Biochemist: The target is a stress-response A/B barrel domain-containing protein from Fusarium, with this sequence: MANRIHRITMFKMPSKDDQAVLLEQYNKLSANQQKDGKPYILSMVVGAADEDARSQGYHFVSKTEFASMEDMKYYDDECKAHNDLKTAVKTLGVQGVLTIYFKPQAIGGVDNA

The starting nanobody, numbered sequentially along its chain, is: QVQLVESGGGSVQAGGSLRLSCAASGNVPILAVMGWFRQGPGKEREGVASINVETDKTYYTDSVKGRFTISQDNAKNTIYLQMNSLKPEDTAMYFCAGERYAWSDSFLASDVDYWGRGTQVTVSS

Modelled complex:
Amino acid sequence: MANRIHRITMFKMPSKDDQAVLLEQYNKLSANQQKDGKPYILSMVVGAADEDARSQGYHFVSKTEFASMEDMKYYDDECKAHNDLKTAVKTLGVQGVLTIYFKPQAIGGVDNA
Amino acid sequence: QVQLVESGGGSVQAGGSLRLSCAASGNVPILAVMGWFRQGPGKEREGVASINVETDKTYYTDSVKGRFTISQDNAKNTIYLQMNSLKPEDTAMYFCAGERYAWSDSFLASDVDYWGRGTQVTVSS
Repeated sequence: MANRIHRITMFKMPSKDDQAVLLEQYNKLSANQQKDGKPYILSMVVGAADEDARSQGYHFVSKTEFASMEDMKYYDDECKAHNDLKTAVKTLGVQGVLTIYFKPQAIGGVDNA
Repeated sequence: QVQLVESGGGSVQAGGSLRLSCAASGNVPILAVMGWFRQGPGKEREGVASINVETDKTYYTDSVKGRFTISQDNAKNTIYLQMNSLKPEDTAMYFCAGERYAWSDSFLASDVDYWGRGTQVTVSS
């Protein structure tokens, strides 16, 4: 719980049909993700971006949380379910992918107060 | 489409140096990562070195650290591999590789979208 790795991946993909395909791929990822036979992604929130000029061409976002850097590296390098998503992305009109990750340094909001 | 064209391969004695080049061309030039794989006789293809074209962040496999240097010329869409202190074990077909997206900080064959035809490097003892 403390020291989770938070990760954001954003996609430049203007086609709404491709966004719907990518959303379905994330649903499959959520259902099939495993490490040693067990789910390991602690949280996954995914959606298409609403229209806003500040979005700078990013149309789709996923936010994931991992227990450790080891689990995030497994997600990138070894997870079959994630590899299936990467393969599907190769068939979509994705113009760019931005990924950042961090450990929380400040936590707030009325739900966390 | 992207084409990757390697050059600079050849034969050299152990301890020698070679410099490989790989130029990217085509109608859709957007690569996030470029780099080199190699395949020796009877061996599997392995990642050697990569560079993130936006950040200049590099990756090297352990067996070449300190001997090989990857670099880029963004104006020419070209990467280079300076190979120094060459060993017979470095003998392989070297393939330029390009990835459209930076999925991982490793250099995995499964993430490669475009492959060159390869250039032979032969290191004699």

How does it sit?

Structural biologist: All the structures and binding changes here come from computation, not measurement. The nanobody engages through CDR3. Its W103 packs on target F11, K86 and V89, and its Y101 on V94 and V97. Its S104, S106 and L108 meet a target helix around D77, while its D111 and D113 form salt bridges with K86 and K90 on another helical stretch.

Biochemist: What do the binder edits R100S, Y101F and D111L do together?

Structural biologist: The variant scores far below the start, our first reference. Binder R100 and Y101 hydrogen-bonded to the backbone of target K90 and V94, respectively, and D111 paired with K86. No reliable pose emerges, so the loss cannot be traced to one edit.

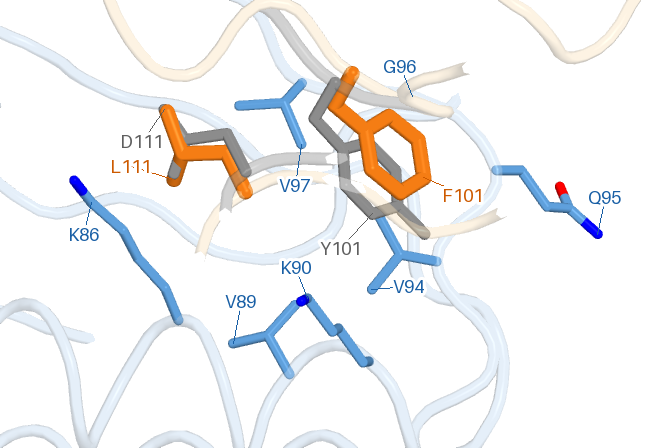
Y101F and D111L with target K86, K90, V94 and V97, showing old side chains in gray, new ones in orange and target residues in blue. Each close-up shows one of several predicted models, with close polar atoms joined by dashes; the discussion ignores those that don't recur across predictions.

Biochemist: And L108M alone?

Structural biologist: It is predicted to be harmful. Methionine rests against target D77 just as leucine does, so the contacts don't explain the drop.

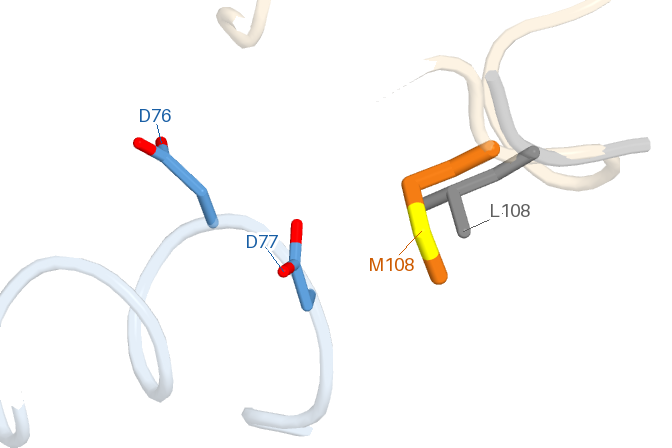
L108M with target D76 and D77.

Biochemist: What about Y101A, S106R and D111L?

Structural biologist: That is a far poorer predicted binder, with no dependable placement. The edits remove the ring lying on target V94 and V97, the serine bonding to K73 and D77, and the acid facing K86. Both unplaced variants share D111L, which makes it a suspect, though it is never isolated.

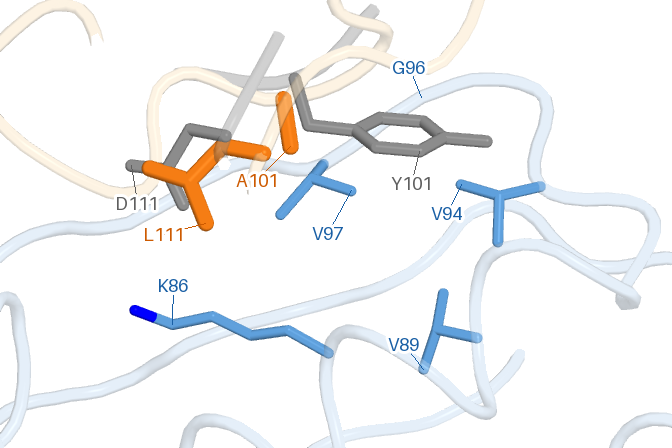
Y101A and D111L with target K86, V94 and V97.

Biochemist: How do L108T and S110R fare?

Structural biologist: They score far below the reference. Binder L108 lay against target D77, and the backbone of S110 bonded to K90. The new pose is too uncertain to say what replaces those contacts.

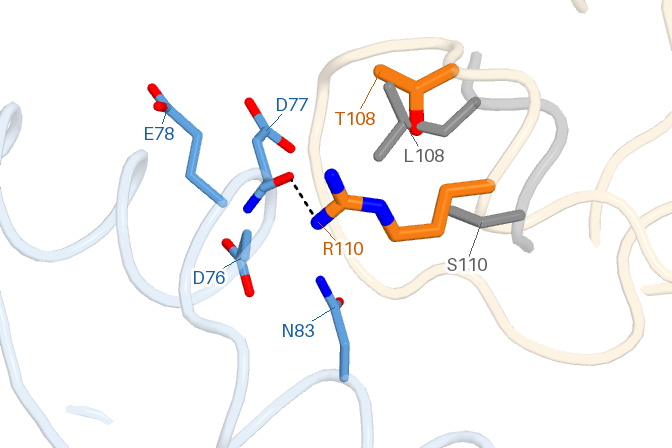
S110R and L108T with target D77 and N83.

Biochemist: What happens with N52F, A109E and S110H?

Structural biologist: This is a better predicted binder and becomes the reference. Histidine 110 keeps the backbone bond to target K90, packs on N83 and K86, and hydrogen-bonds to T87 and the N83 backbone. A polar ring plausibly suits that helix face, even though binder R100 loses its bond to K90. Positions 52, in CDR2, and 109 make no lasting contact before or after, but the credit belongs to the set.

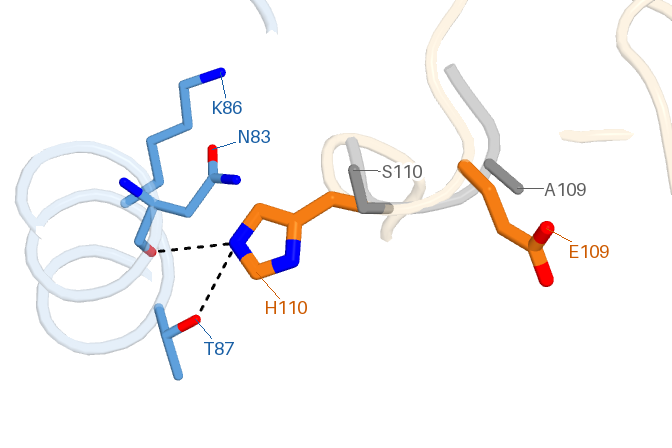
S110H and A109E with target N83, K86 and T87.

Biochemist: What does Y101F do by itself?

Structural biologist: It is predicted to be harmless, and the reference stays. Phenylalanine keeps tyrosine's packing on target V94, G96 and V97 but cannot bond to the V94 backbone. The hydroxyl appears dispensable.

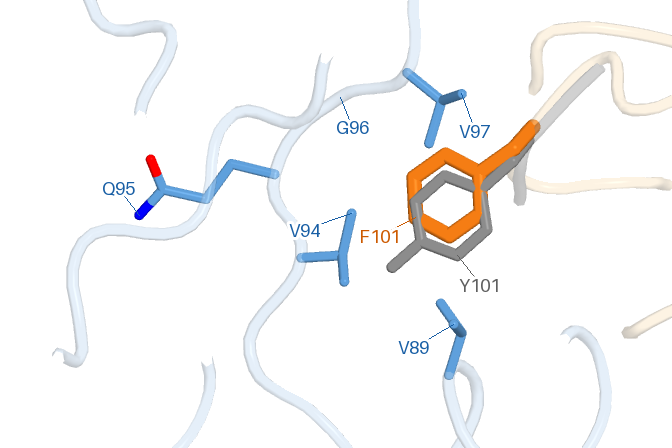
Y101F with target V94, G96 and V97.

Biochemist: Take S106V, D111E and V112A.

Structural biologist: Together they score far below the reference. Valine 106 cannot make serine's hydrogen bonds and only grazes target K73 and D77. E111 keeps the K86 salt bridge, and A112 the backbone bond to K90. Binder H110 loses its contacts with K86 and T87, and binder D105 sits near the like-charged D77. The cost may be spread across the loop.

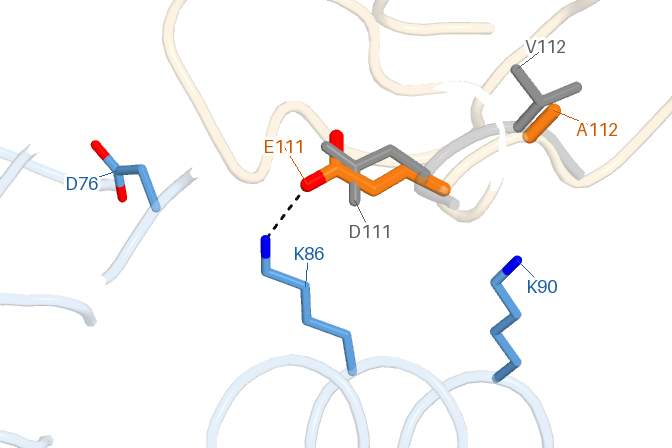
D111E and V112A with target D76, K86 and K90.

Biochemist: And V53P with Y101F?

Structural biologist: The pair scores about level with the reference and is not kept. Position 53, in CDR2, has no stable target contact as valine or proline, while F101 again keeps the packing without the hydrogen bond.

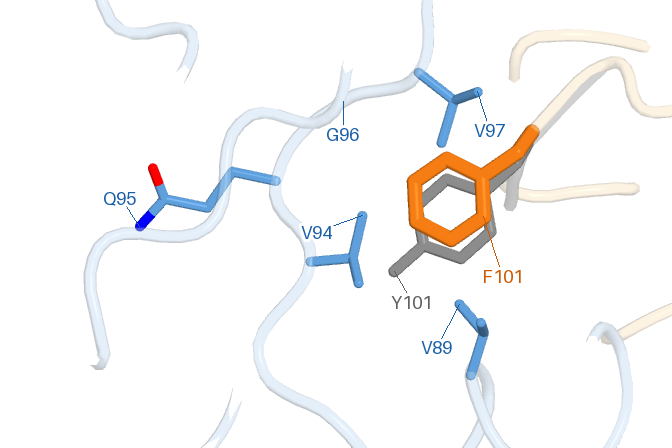
Y101F with target V94, G96 and V97.

Biochemist: What comes of K57A and S106K?

Structural biologist: They are predicted to be helpful, and both carry forward. Binder 106 trades hydrogen bonds to target K73 and D77 for a salt bridge with D77, which may offset binder D105 lying near that same acid. R100 also regains its bond to the K90 backbone. Position 57 makes no persistent contact either way, so lysine 106 is the likelier contributor, though that is an inference.

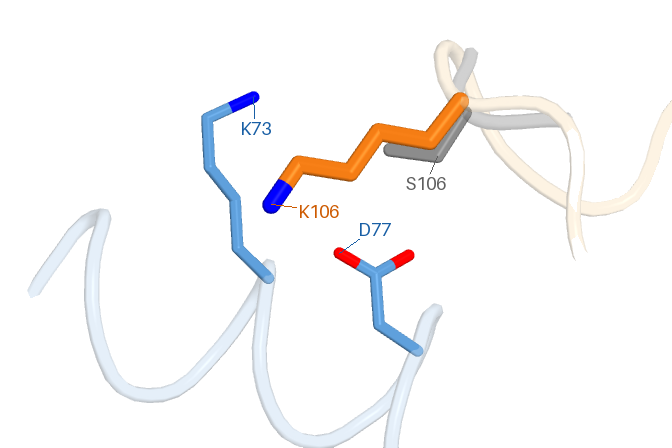
S106K with target K73 and D77.

Biochemist: How about W103Y and D113W?

Structural biologist: The result is a far poorer predicted binder. Tyrosine 103 packs on target K86 but loses tryptophan's contacts with F11 and V89. W113 packs on K90, which the aspartate now only brushes, and binder R100 loses its bond there. I suspect the lost hydrophobic packing, but the edits are not separated.

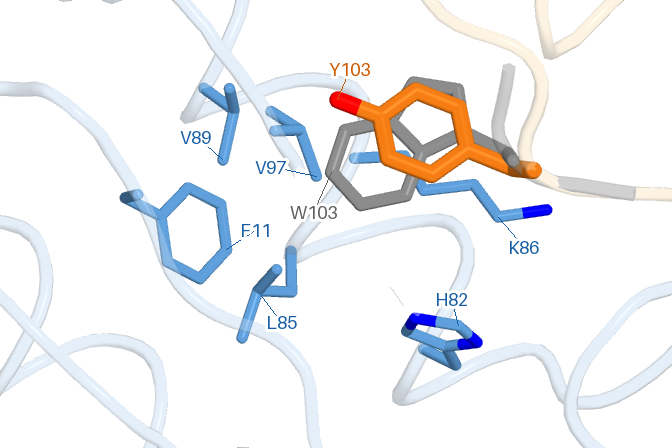
W103Y with target F11, K86 and V89.

Biochemist: What does Y101F do on the current reference?

Structural biologist: It is again predicted to be neutral and is left out. The ring still covers target V94, G96 and V97, with no apparent penalty for the missing hydrogen bond.

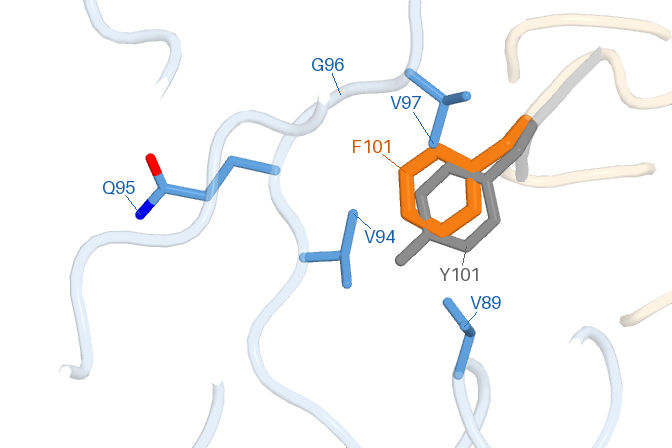
Y101F with target V94, G96 and V97.

Biochemist: And W103E?

Structural biologist: It scores far below the reference. Glutamate packs on target K86 but loses F11 and V89, and a charge is probably ill suited to those nonpolar neighbours. Binder Y101 also loses its V94 hydrogen bond and G96 packing. New bonds from R100 to the backbone of target V89 and L92 do not compensate.

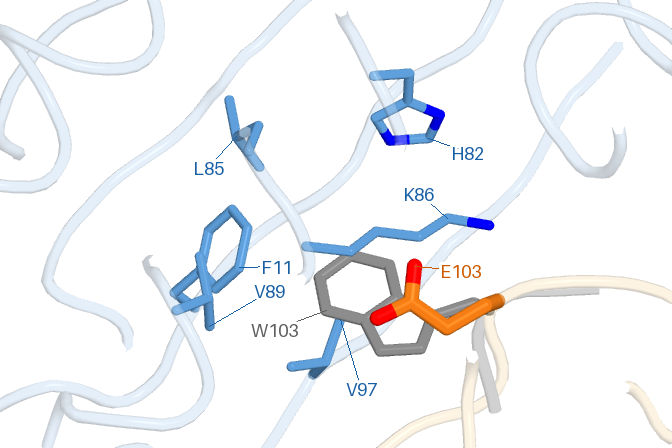
W103E with target F11, K86 and V89.

Biochemist: What about K106T with V112A?

Structural biologist: That combination is predicted to be harmful. Threonine gives up the salt bridge with target D77 and scarcely reaches K73. A112 keeps its backbone bond to K90, but binder H110 loses K86 and T87, and its N83 bond shifts off the backbone. H110 lost K86 and T87 in the earlier V112A variant too, so valine may help position it, although 106 changed both times.

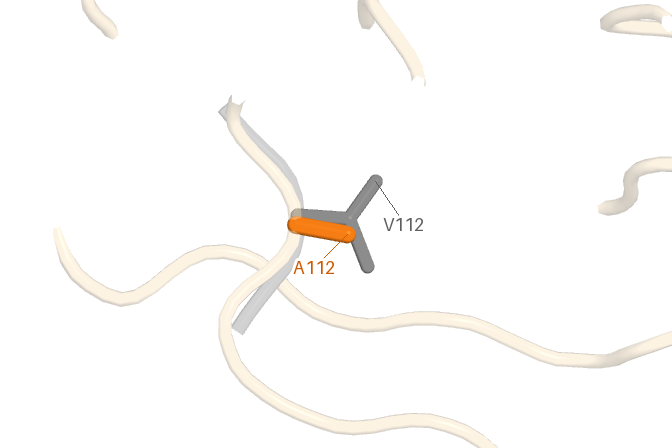
V112A, with no target residue near enough to be drawn.

Biochemist: How does R100H fare?

Structural biologist: It makes a poorer predicted binder. Arginine bonds to the backbone of target K90, whereas the shorter histidine holds no steady contact, so reach probably matters. Nearby, binder Y101 trades G96 packing for V89 and W103 gains L85, without making up the loss.

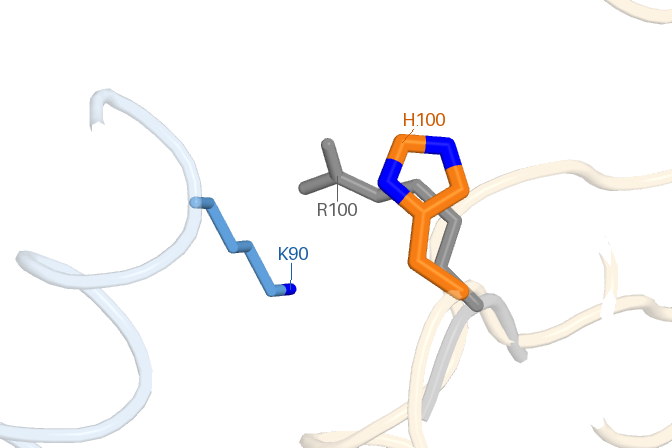
R100H with target K90.

Biochemist: And H110E?

Structural biologist: This scores below the reference. Glutamate keeps the N83 packing and the backbone bond to target K90, but loses the K86 packing and the hydrogen bonds to T87 and the N83 backbone. Binder D111 also stops packing on K86. With this edit isolated, histidine's fit against the helix looks valuable.

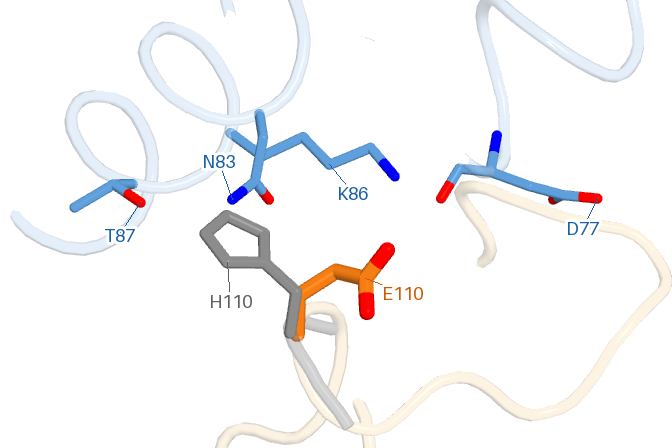
H110E with target N83, K86 and T87.

Biochemist: What does V112W do?

Structural biologist: It is predicted to be very harmful. The backbone bond from binder 112 to target K90 fades to a glancing contact. Binder Y101 loses its V94 bond and G96 packing, and H110 its N83 packing, though K106 gains packing on D77. The bulk probably distorts the loop.

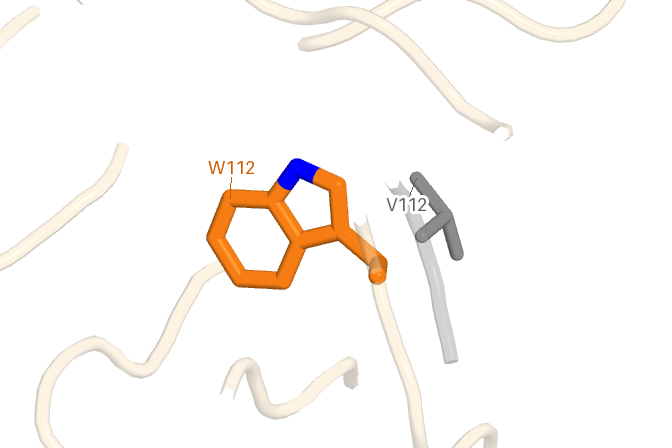
V112W, with no target residue close enough to appear.

Biochemist: What about Y101V?

Structural biologist: It scores above the reference and replaces it. Valine packs only on target V97, giving up V94 and G96. Meanwhile binder R100 gains bonds to the backbone of V89 and L92, and W103 adds packing on L85. The smaller side chain may let its neighbours settle closer, which would explain why it helps where phenylalanine makes no difference.

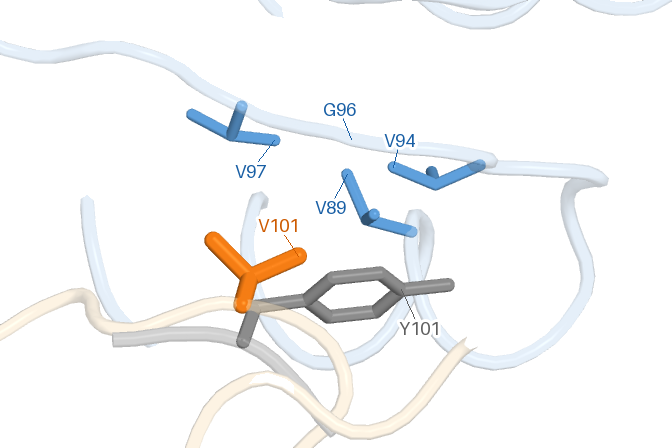
Y101V with target V89, V94, G96 and V97.

Biochemist: And W103F?

Structural biologist: It is a poorer predicted binder, so tryptophan stays. Phenylalanine retains target K86 and V89 but loses F11 and L85. Every replacement at 103 loses F11, suggesting that the larger ring system is needed to reach it.

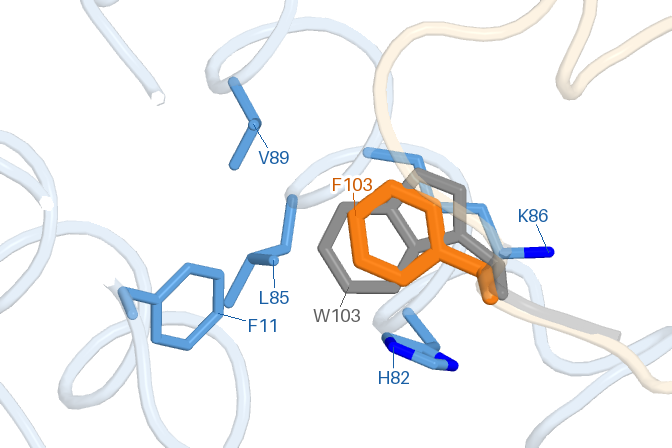
W103F with target F11, L85, K86 and V89.

Biochemist: Which design is best overall?

Structural biologist: The one carrying N52F, K57A, Y101V, S106K, A109E and S110H. It scores far above the start, and its modelled interface is confident. Its sequence is: QVQLVESGGGSVQAGGSLRLSCAASGNVPILAVMGWFRQGPGKEREGVASIFVETDATYYTDSVKGRFTISQDNAKNTIYLQMNSLKPEDTAMYFCAGERVAWSDKFLEHDVDYWGRGTQVTVSS

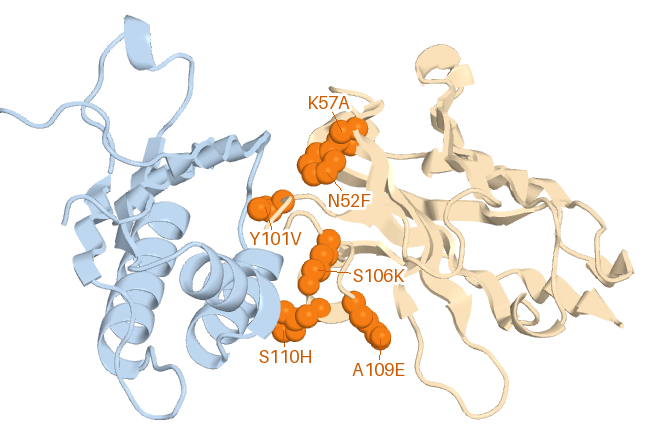
The whole final complex, with the target pale blue, the binder pale orange and side chains that differ from the start as orange spheres.

Biochemist: So what does this target want from a binder?

Structural biologist: The predictions favor tryptophan at binder 103, spanning target F11, L85, K86 and V89. Beside it they favor a compact valine at 101 against V97, and arginine at 100 bonding to the backbone of V89, K90 and L92. Histidine at 110 suits the helix face of N83, K86 and T87. Around target D77, the favored design has lysine at 106, serine at 104 and leucine at 108, with D105 pairing with K73. It also keeps an acid at 111 for K86, and valine at 112 with its backbone bonded to K90.

The predictions argue against smaller or charged residues at 103, histidine at 100, methionine at 108, glutamate at 110 and bulk at 112. Removing the acid at 111, or putting valine or threonine at 106, also looks risky, though that evidence comes only from combined edits.